Scientist: The surface to cover belongs to the HipA N-terminal subdomain 1 domain-containing protein, from bacteria. It combines a strand with exposed backbone, a neighbouring helix and some loops, and it mixes greasy side chains with charged ones. The binder is a 73-residue minibinder.

Target sequence: MKTSGLFLSYNEDGSVILGYEDYGVDIFDGYDYEVNYRLDKSNFKLLCKCLNLTANERVEDLLIKKFGYNFDSIAFETFCKQHKIVYARYIHIG

Starting binder sequence: GPRRATETEVVRSRRSGRYYVFEFHLVDGRIESASAYEFDPDDLPPDSGPPLDPADLRFALDQAEEELARRRR

Predicted structure:
């Protein structure tokens, strides 16, 4: 299990890619697995609001607290759907 | 140097009925990696279905690999 799999990439237009990487994943025959969620500026703001982000906090830390070091993507997607947070999902295996 | 190619397969999971687009990245004719996204043929938003199910993704990936292998024979 790898603890450094969650990352955020900030684009100039204000959109954000939330990525999670897991290495040597059994269900994918030991290949690496990466899921990416692209959120536009307004939906990323909504995510931060729904996570109750404060000035003293990093959004990455809140995501890890709520969804775990192994980033429970089902729980994350469920949370987004509950709060009408729109994302586009992209997966990479290999 | 190694020969690189990209091949695309669109599959409907026989397990879930969900549609996936797989982009396979090949090196010397062998799959090195795959990228995937989902779509709804009725143009519904990409997040309109249930959360990603890794077991279904695995199942759909197997379907797509089988189709790619058939096409290349």

How does the binder sit there?

Colleague: In the model, the binder's third strand pairs with the target's strand: A34 and A36 make backbone hydrogen bonds with the target's I93 and I91, S35 bonds to Y90 and H92, and E38 forms a salt bridge with R89. The binder's loop from D47 to L52 lies by the target's helix, near I74, E77 and K81. On the binder's first helix, L57 packs on the target's F28 and I91, while R58 packs on I27 and F28 and pairs with D29. The structures and every gain, loss or null result here are computed estimates, not measurements, so real binding remains unknown. Each mutant is compared with the parent sequence, which changes only when a mutant ranks better.

Scientist: Take L61P first. The binder's L61 sits in the first helix and only grazes the target's F28 and I93. What happens with proline?

Colleague: This substitution is predicted to be strongly deleterious, and the parent sequence stays. The model no longer places the binder with any confidence. Proline fits poorly inside a helix, so the likely damage is to the helix that also carries L57 and R58, rather than to L61's slight contacts.

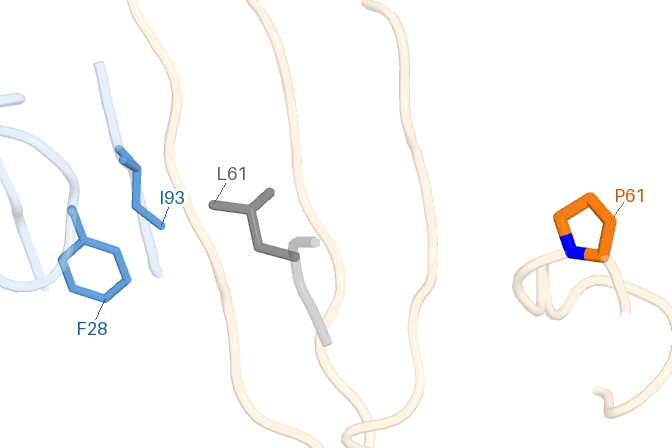
Close-up of L61P laid onto the earlier design's pose, with the old side chain gray, the new one orange and the target's F28 and I93 blue. Throughout, dashed lines are the polar contacts of just the one model drawn; the description keeps to bonds found in a majority of the models.

Scientist: Next is D47S, in the binder's loop. D47 makes a backbone hydrogen bond to the target's K81. Does serine change the ranking?

Colleague: The mutant ranks better and becomes the parent sequence. S47 gives up the bond to K81 but packs on the target's V86 and Y87, and neighbouring P46 now packs on R89. A36 loses its packing on I91. Perhaps a small, uncharged residue suits the nonpolar side of V86 and Y87 better than an acid does.

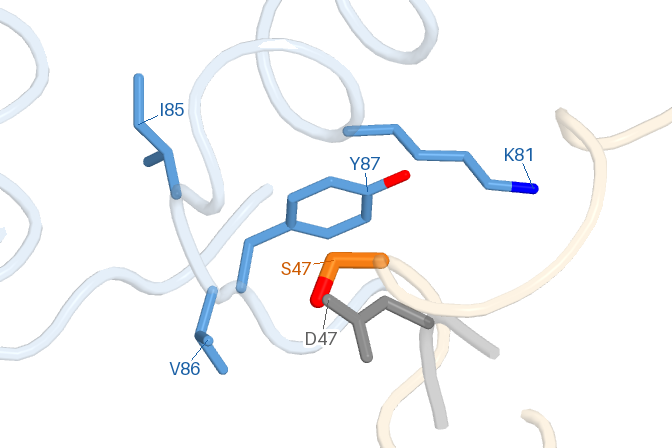
Close-up of D47S with the target's K81, I85, V86 and Y87.

Scientist: Now three substitutions together: E32R, A34D and P51V. In the binder, E32 brushes the target's G94, A34 pairs through its backbone with I93, and P51 packs on I74 and E77. How does the mutant fare?

Colleague: Predicted affinity drops steeply, so the parent sequence stays. No reliable placement of the binder remains, and the three effects can't be separated. One plausible contributor is A34D, which puts a charge beside the greasy I93.

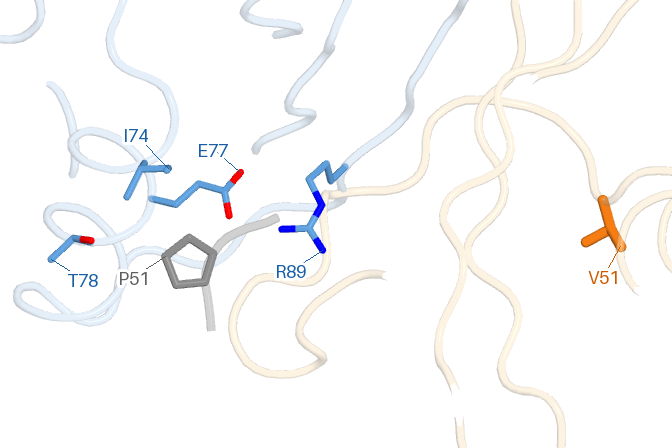
Close-up of P51V laid onto the earlier design's pose, with the target's I74, E77, T78 and R89.

Scientist: Another triple: L52N, R58V and L61V. The binder's L52 packs on the target's R89 and I91 and has a backbone bond to E77. R58 packs on I27 and F28 and pairs with D29, and L61 grazes F28 and I93. Does the interface tolerate this?

Colleague: It is expected to hurt badly, and the parent sequence is kept. The predicted complex loses its definition. The mutant swaps a greasy side chain for a polar one at 52 and removes the charge that answers D29, so either could matter; the trial doesn't say which.

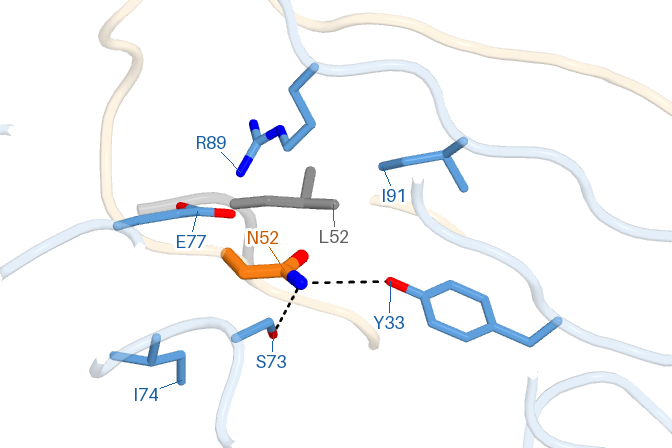
Close-up of L52N with the target's Y33, S73, I74, E77, R89 and I91.

Scientist: What about E38Q with L52A? The binder's E38 holds a salt bridge with the target's R89, and L52 has the contacts just described.

Colleague: This mutant ranks far worse, so nothing carries forward. Again the model can't settle on a pose. Glutamine lacks the charge to pair with R89, and alanine offers much less surface than leucine, but the blame can't be divided between them.

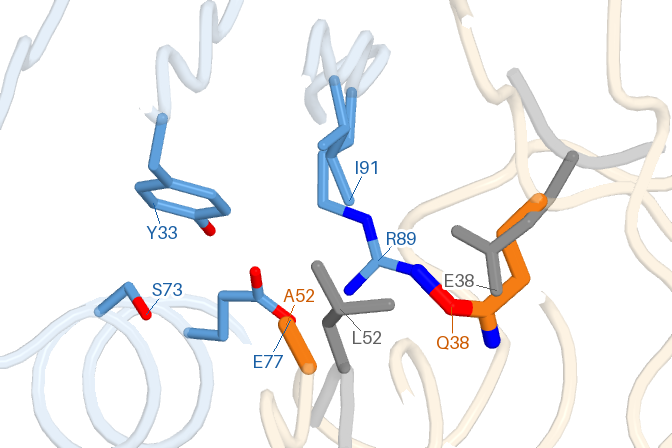
Close-up of L52A and E38Q with the target's Y33, S73, E77, R89 and I91.

Scientist: L57E is a single substitution. The binder's L57, on the first helix, packs on the target's F28, I91 and I93. Can glutamate take its place?

Colleague: Not according to the predictions: the mutant is expected to bind much worse, and the parent sequence stands. The binder has no dependable position left on the target. With only one change, the inference is cleaner: a charged side chain is a poor match for a pocket of phenylalanine and isoleucines.

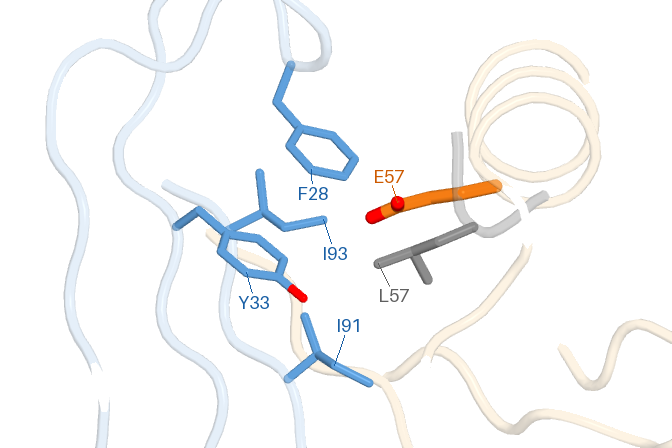
Close-up of L57E laid onto the earlier design's pose, with the target's F28, Y33, I91 and I93.

Scientist: Then L52Q with R58M. The binder's L52 still packs on the target's R89 and I91, and R58 still packs on I27 and F28 and pairs with D29. Where does that leave the mutant?

Colleague: Predicted affinity decreases sharply; the parent sequence remains. The modelled interface is lost. Methionine could still cover I27 and F28 but can't pair with D29, and glutamine is polar where leucine was greasy. Which one costs more is open.

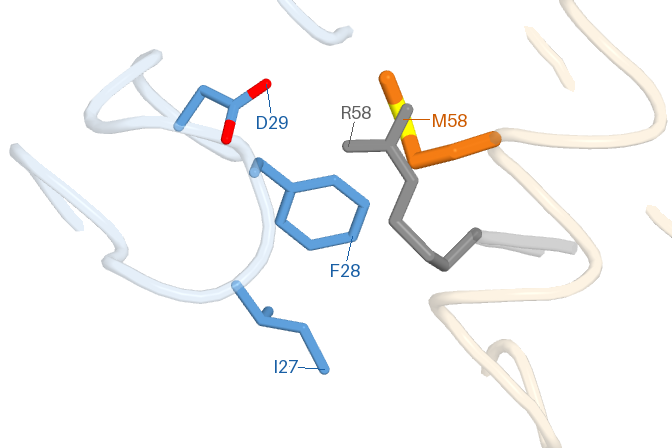
Close-up of R58M with the target's I27, F28 and D29.

Scientist: Consider E38G and P50L. The binder's E38 bridges to the target's R89, while P50, in the loop, lightly touches E77, K81 and R89. Better or worse?

Colleague: Much worse by prediction, so both substitutions are dropped. No trustworthy pose comes out. Glycine has no side chain to pair with R89, a likely part of the problem, though the contribution of P50L is unknown.

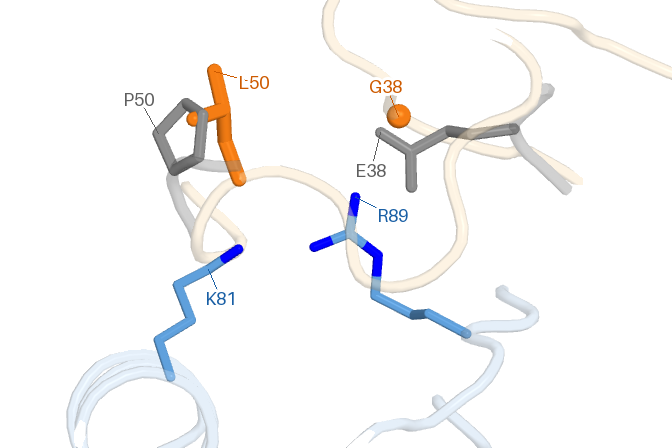
Close-up of P50L and E38G with the target's K81 and R89.

Scientist: Back to the loop, with S47G and P51L. In the parent sequence, the binder's S47 packs on the target's V86 and Y87, and P51 packs on I74 and E77. What does the pair do?

Colleague: It is predicted to be beneficial, and both substitutions enter the parent sequence. G47 merely skims V86, but L51 packs on E77 and K81. Nearby, S48's side chain bonds to the backbone of Y87 and G49's backbone bonds to K81. In exchange, P46 leaves Y87 and R89, and L52 leaves I91. A flexible glycine may let the loop resettle, but the two substitutions aren't separated.

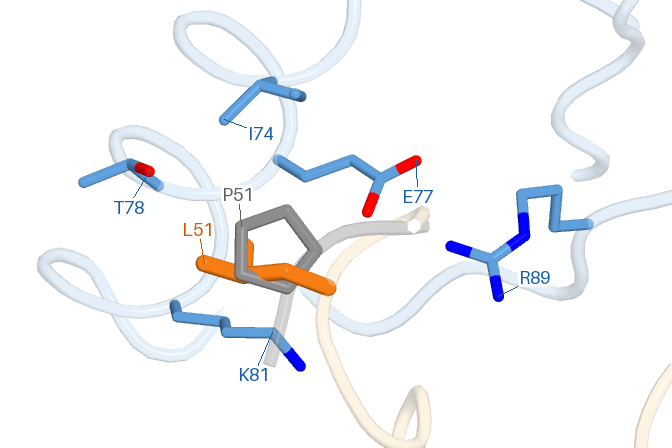
Close-up of P51L with the target's I74, E77, T78, K81 and R89.

Scientist: A34V alone, then. The binder's A34 makes backbone bonds with the target's H92 and I93. Does a larger greasy side chain matter there?

Colleague: Hardly: it is predicted to be neutral, and the parent sequence is unchanged. V34 keeps the backbone pairing with I93 and packs on that residue, but the bond to H92 goes. The gain and the loss may roughly cancel.

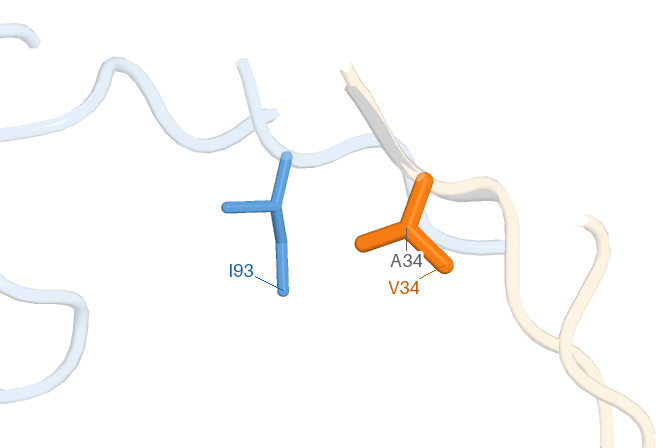
Close-up of A34V with the target's I93.

Scientist: Now A34Q, A36Q and L52A together. The binder's A34 and A36 pair with the target's strand through their backbones, and L52 packs on R89 and bonds to E77. Does the strand hold?

Colleague: It doesn't. The mutant ranks far worse, and the parent sequence stays. The binder shifts to a different pose in which Q34 and Q36 have no lasting contact with the target and A52 just brushes Y33. Two longer polar side chains on the pairing strand, plus a smaller one at 52, may all contribute.

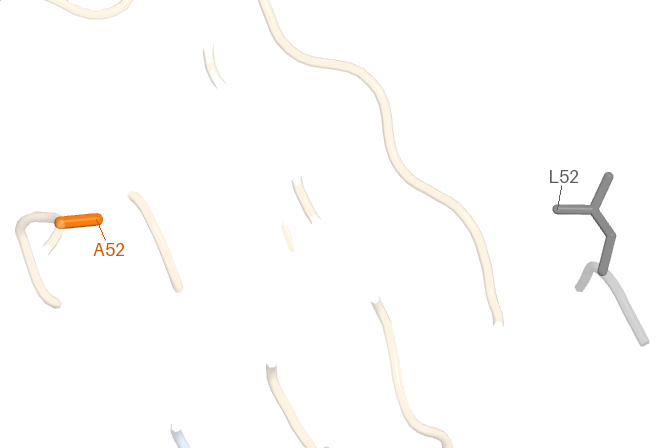
Close-up of L52A, with the old binder laid onto the new pose and no target residue near enough to be drawn.

Scientist: A34V returns, this time with P50F. The binder's P50 makes a backbone bond to the target's R89, and A34 is as before. What is the verdict?

Colleague: This one is predicted to bind worse, so the parent sequence holds. V34 packs on I93 as it did alone, and F50 keeps the backbone bond to R89. The binder's R18 is no longer close to R89. Since A34V alone is neutral, suspicion falls on P50F, but the contacts don't show why.

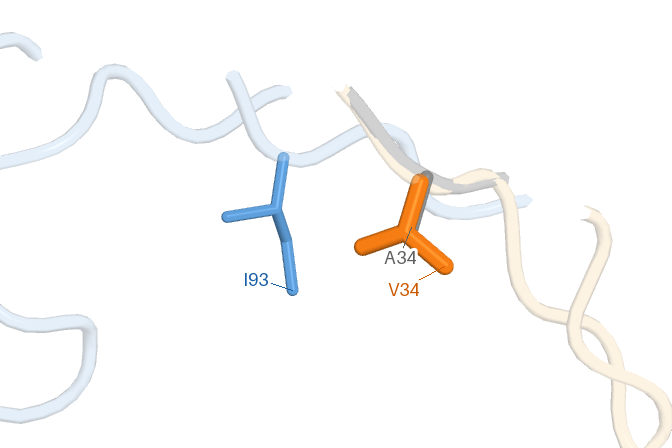
Close-up of A34V with the target's I93.

Scientist: Next, G47Y, L52Q and R58M. The binder's G47 barely reaches the target's V86, L52 packs on R89 and bonds to E77, and R58 packs on I27 and F28 and pairs with D29.

Colleague: Predicted affinity collapses, and the parent sequence is retained. The model finds no convincing arrangement. L52Q and R58M also fail together without G47Y, so the tyrosine needn't be the cause; its own effect is hidden.

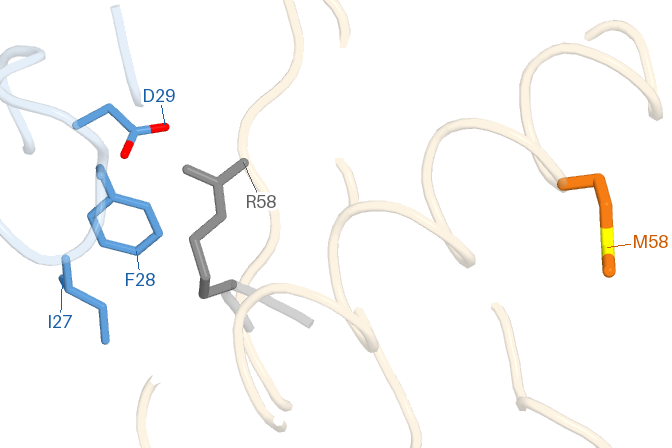
Close-up of R58M laid onto the earlier design's pose, with the target's I27, F28 and D29.

Scientist: And S33H, A36M and S48F? The binder's S33 skims the target's H92, I93 and G94, A36 pairs with I91 through its backbone, and S48 packs on Y87 and bonds to its backbone.

Colleague: The combination is expected to hurt severely, so the parent sequence stays. The pose is lost. All three side chains grow, and crowding along the strand is a reasonable guess, but no single substitution can be blamed.

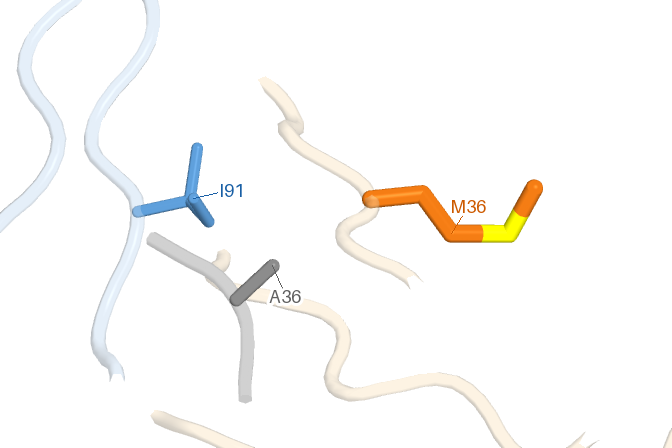
Close-up of A36M laid onto the earlier design's pose, with the target's I91.

Scientist: P50F by itself, where the binder's P50 has its backbone bond to the target's R89?

Colleague: It ranks worse, and the parent sequence stays. F50 keeps that bond, S48 gains a backbone bond to K81 but no longer packs on Y87, and R18 moves away from R89. The large aromatic ring finds no new packing of its own, which may be why it doesn't pay.

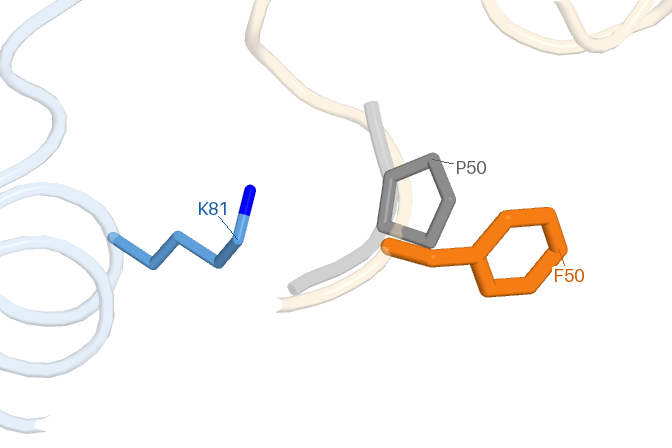
Close-up of P50F with the target's K81.

Scientist: R18H is on the binder's second strand. R18 lies close to the target's R89, two like charges. What does histidine do?

Colleague: Predicted affinity decreases, so arginine remains. H18 has no steady contact with the target. Easing a like-charge approach might be expected to help, so the listed contacts don't explain this result.

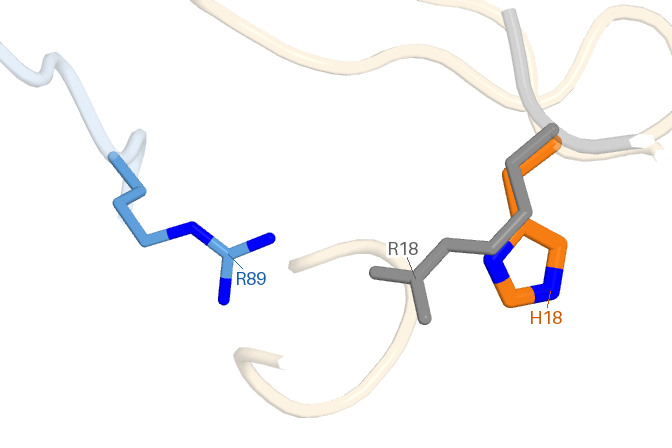
Close-up of R18H with the target's R89.

Scientist: Now A34V, P50N and A55M. The binder's A34 bonds to the target's H92 and I93, P50 bonds to R89 through its backbone, and A55, on the first helix, scarcely touches I27.

Colleague: This mutant ranks better, and all three substitutions join the parent sequence. V34 keeps its pairing with I93, N50 keeps the bond to R89, and M55 packs on I27. P45 reaches A88, while P46 packs on Y90 and pairs with R89's backbone. S48 leaves Y87, and G49 loses K81. Greasy contact from M55 is a plausible gain; A34V alone is neutral, but P50N and A55M aren't separated.

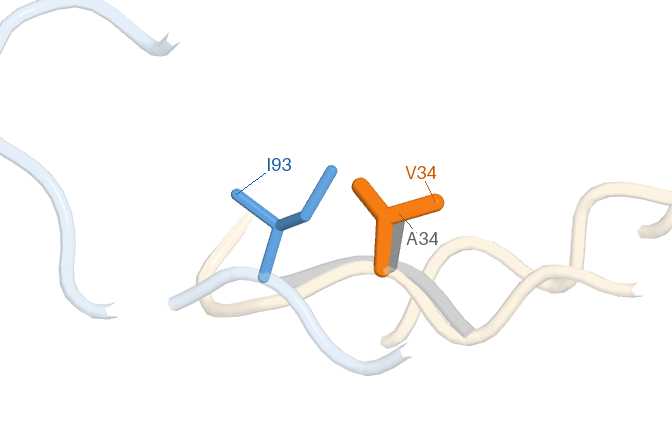
Close-up of A34V with the target's I93.

Scientist: S48F, then. The binder's S48 now has a backbone bond to the target's K81. Does an aromatic ring add anything?

Colleague: Nothing noticeable: it is predicted to be neutral, and the parent sequence stays. F48 keeps the bond and packs on K81, I85, V86 and Y87. So much added contact without a better ranking is not explained by the contacts themselves.

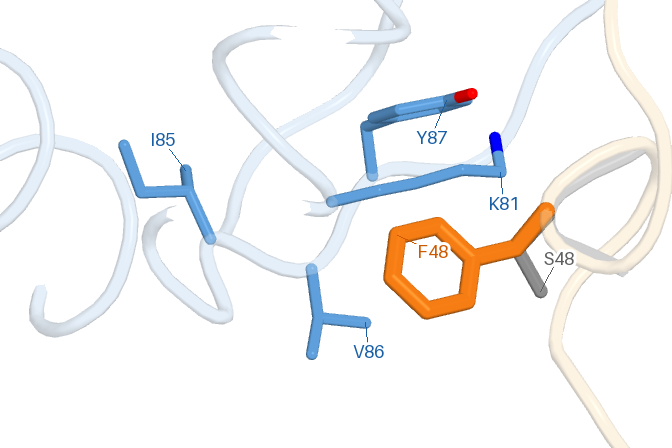
Close-up of S48F with the target's K81, I85, V86 and Y87.

Scientist: Which sequence is best overall?

Colleague: The one carrying D47S then S47G, P51L, A34V, P50N and A55M. It is predicted to bind far better than the starting design.

Final binder sequence: GPRRATETEVVRSRRSGRYYVFEFHLVDGRIESVSAYEFDPDDLPPGSGNLLDPMDLRFALDQAEEELARRRR

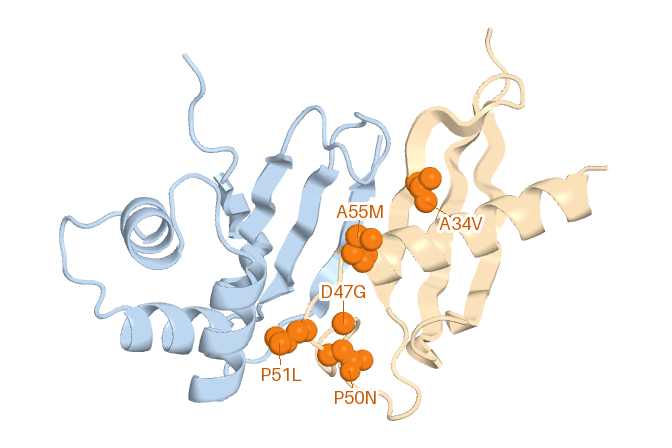
The whole final complex, with the target pale blue, the binder pale orange and the side chains that differ from the start shown as orange spheres.

Scientist: What does this target want from a binder?

Colleague: On the binder's first helix, the predictions favor a greasy residue at 57, against F28 and I91, and no proline at 61. They also favor keeping arginine at 58, over I27 and F28 and beside D29, though its replacements were only tried alongside changes at 52. Methionine at 55 looks useful against I27, with its share of the gain unproven.

Scientist: And the strand and loop?

Colleague: On the strand, 34 and 36 need backbone pairing with I93 and I91. Alanine or valine serves at 34; polar or charged residues there, and larger ones at 36, appear only in failed combinations. Glutamate at 38 suits R89, and leucine at 52 looks important, since every mutant that replaces it fails, but neither position is tested alone. Arginine at 18 is favored over histidine, for reasons unclear. In the loop, a small, uncharged residue at 47 is favored over aspartate, and leucine at 51 comes with a gain shared with glycine at 47. Phenylalanine is best avoided at 50 and brings no benefit at 48.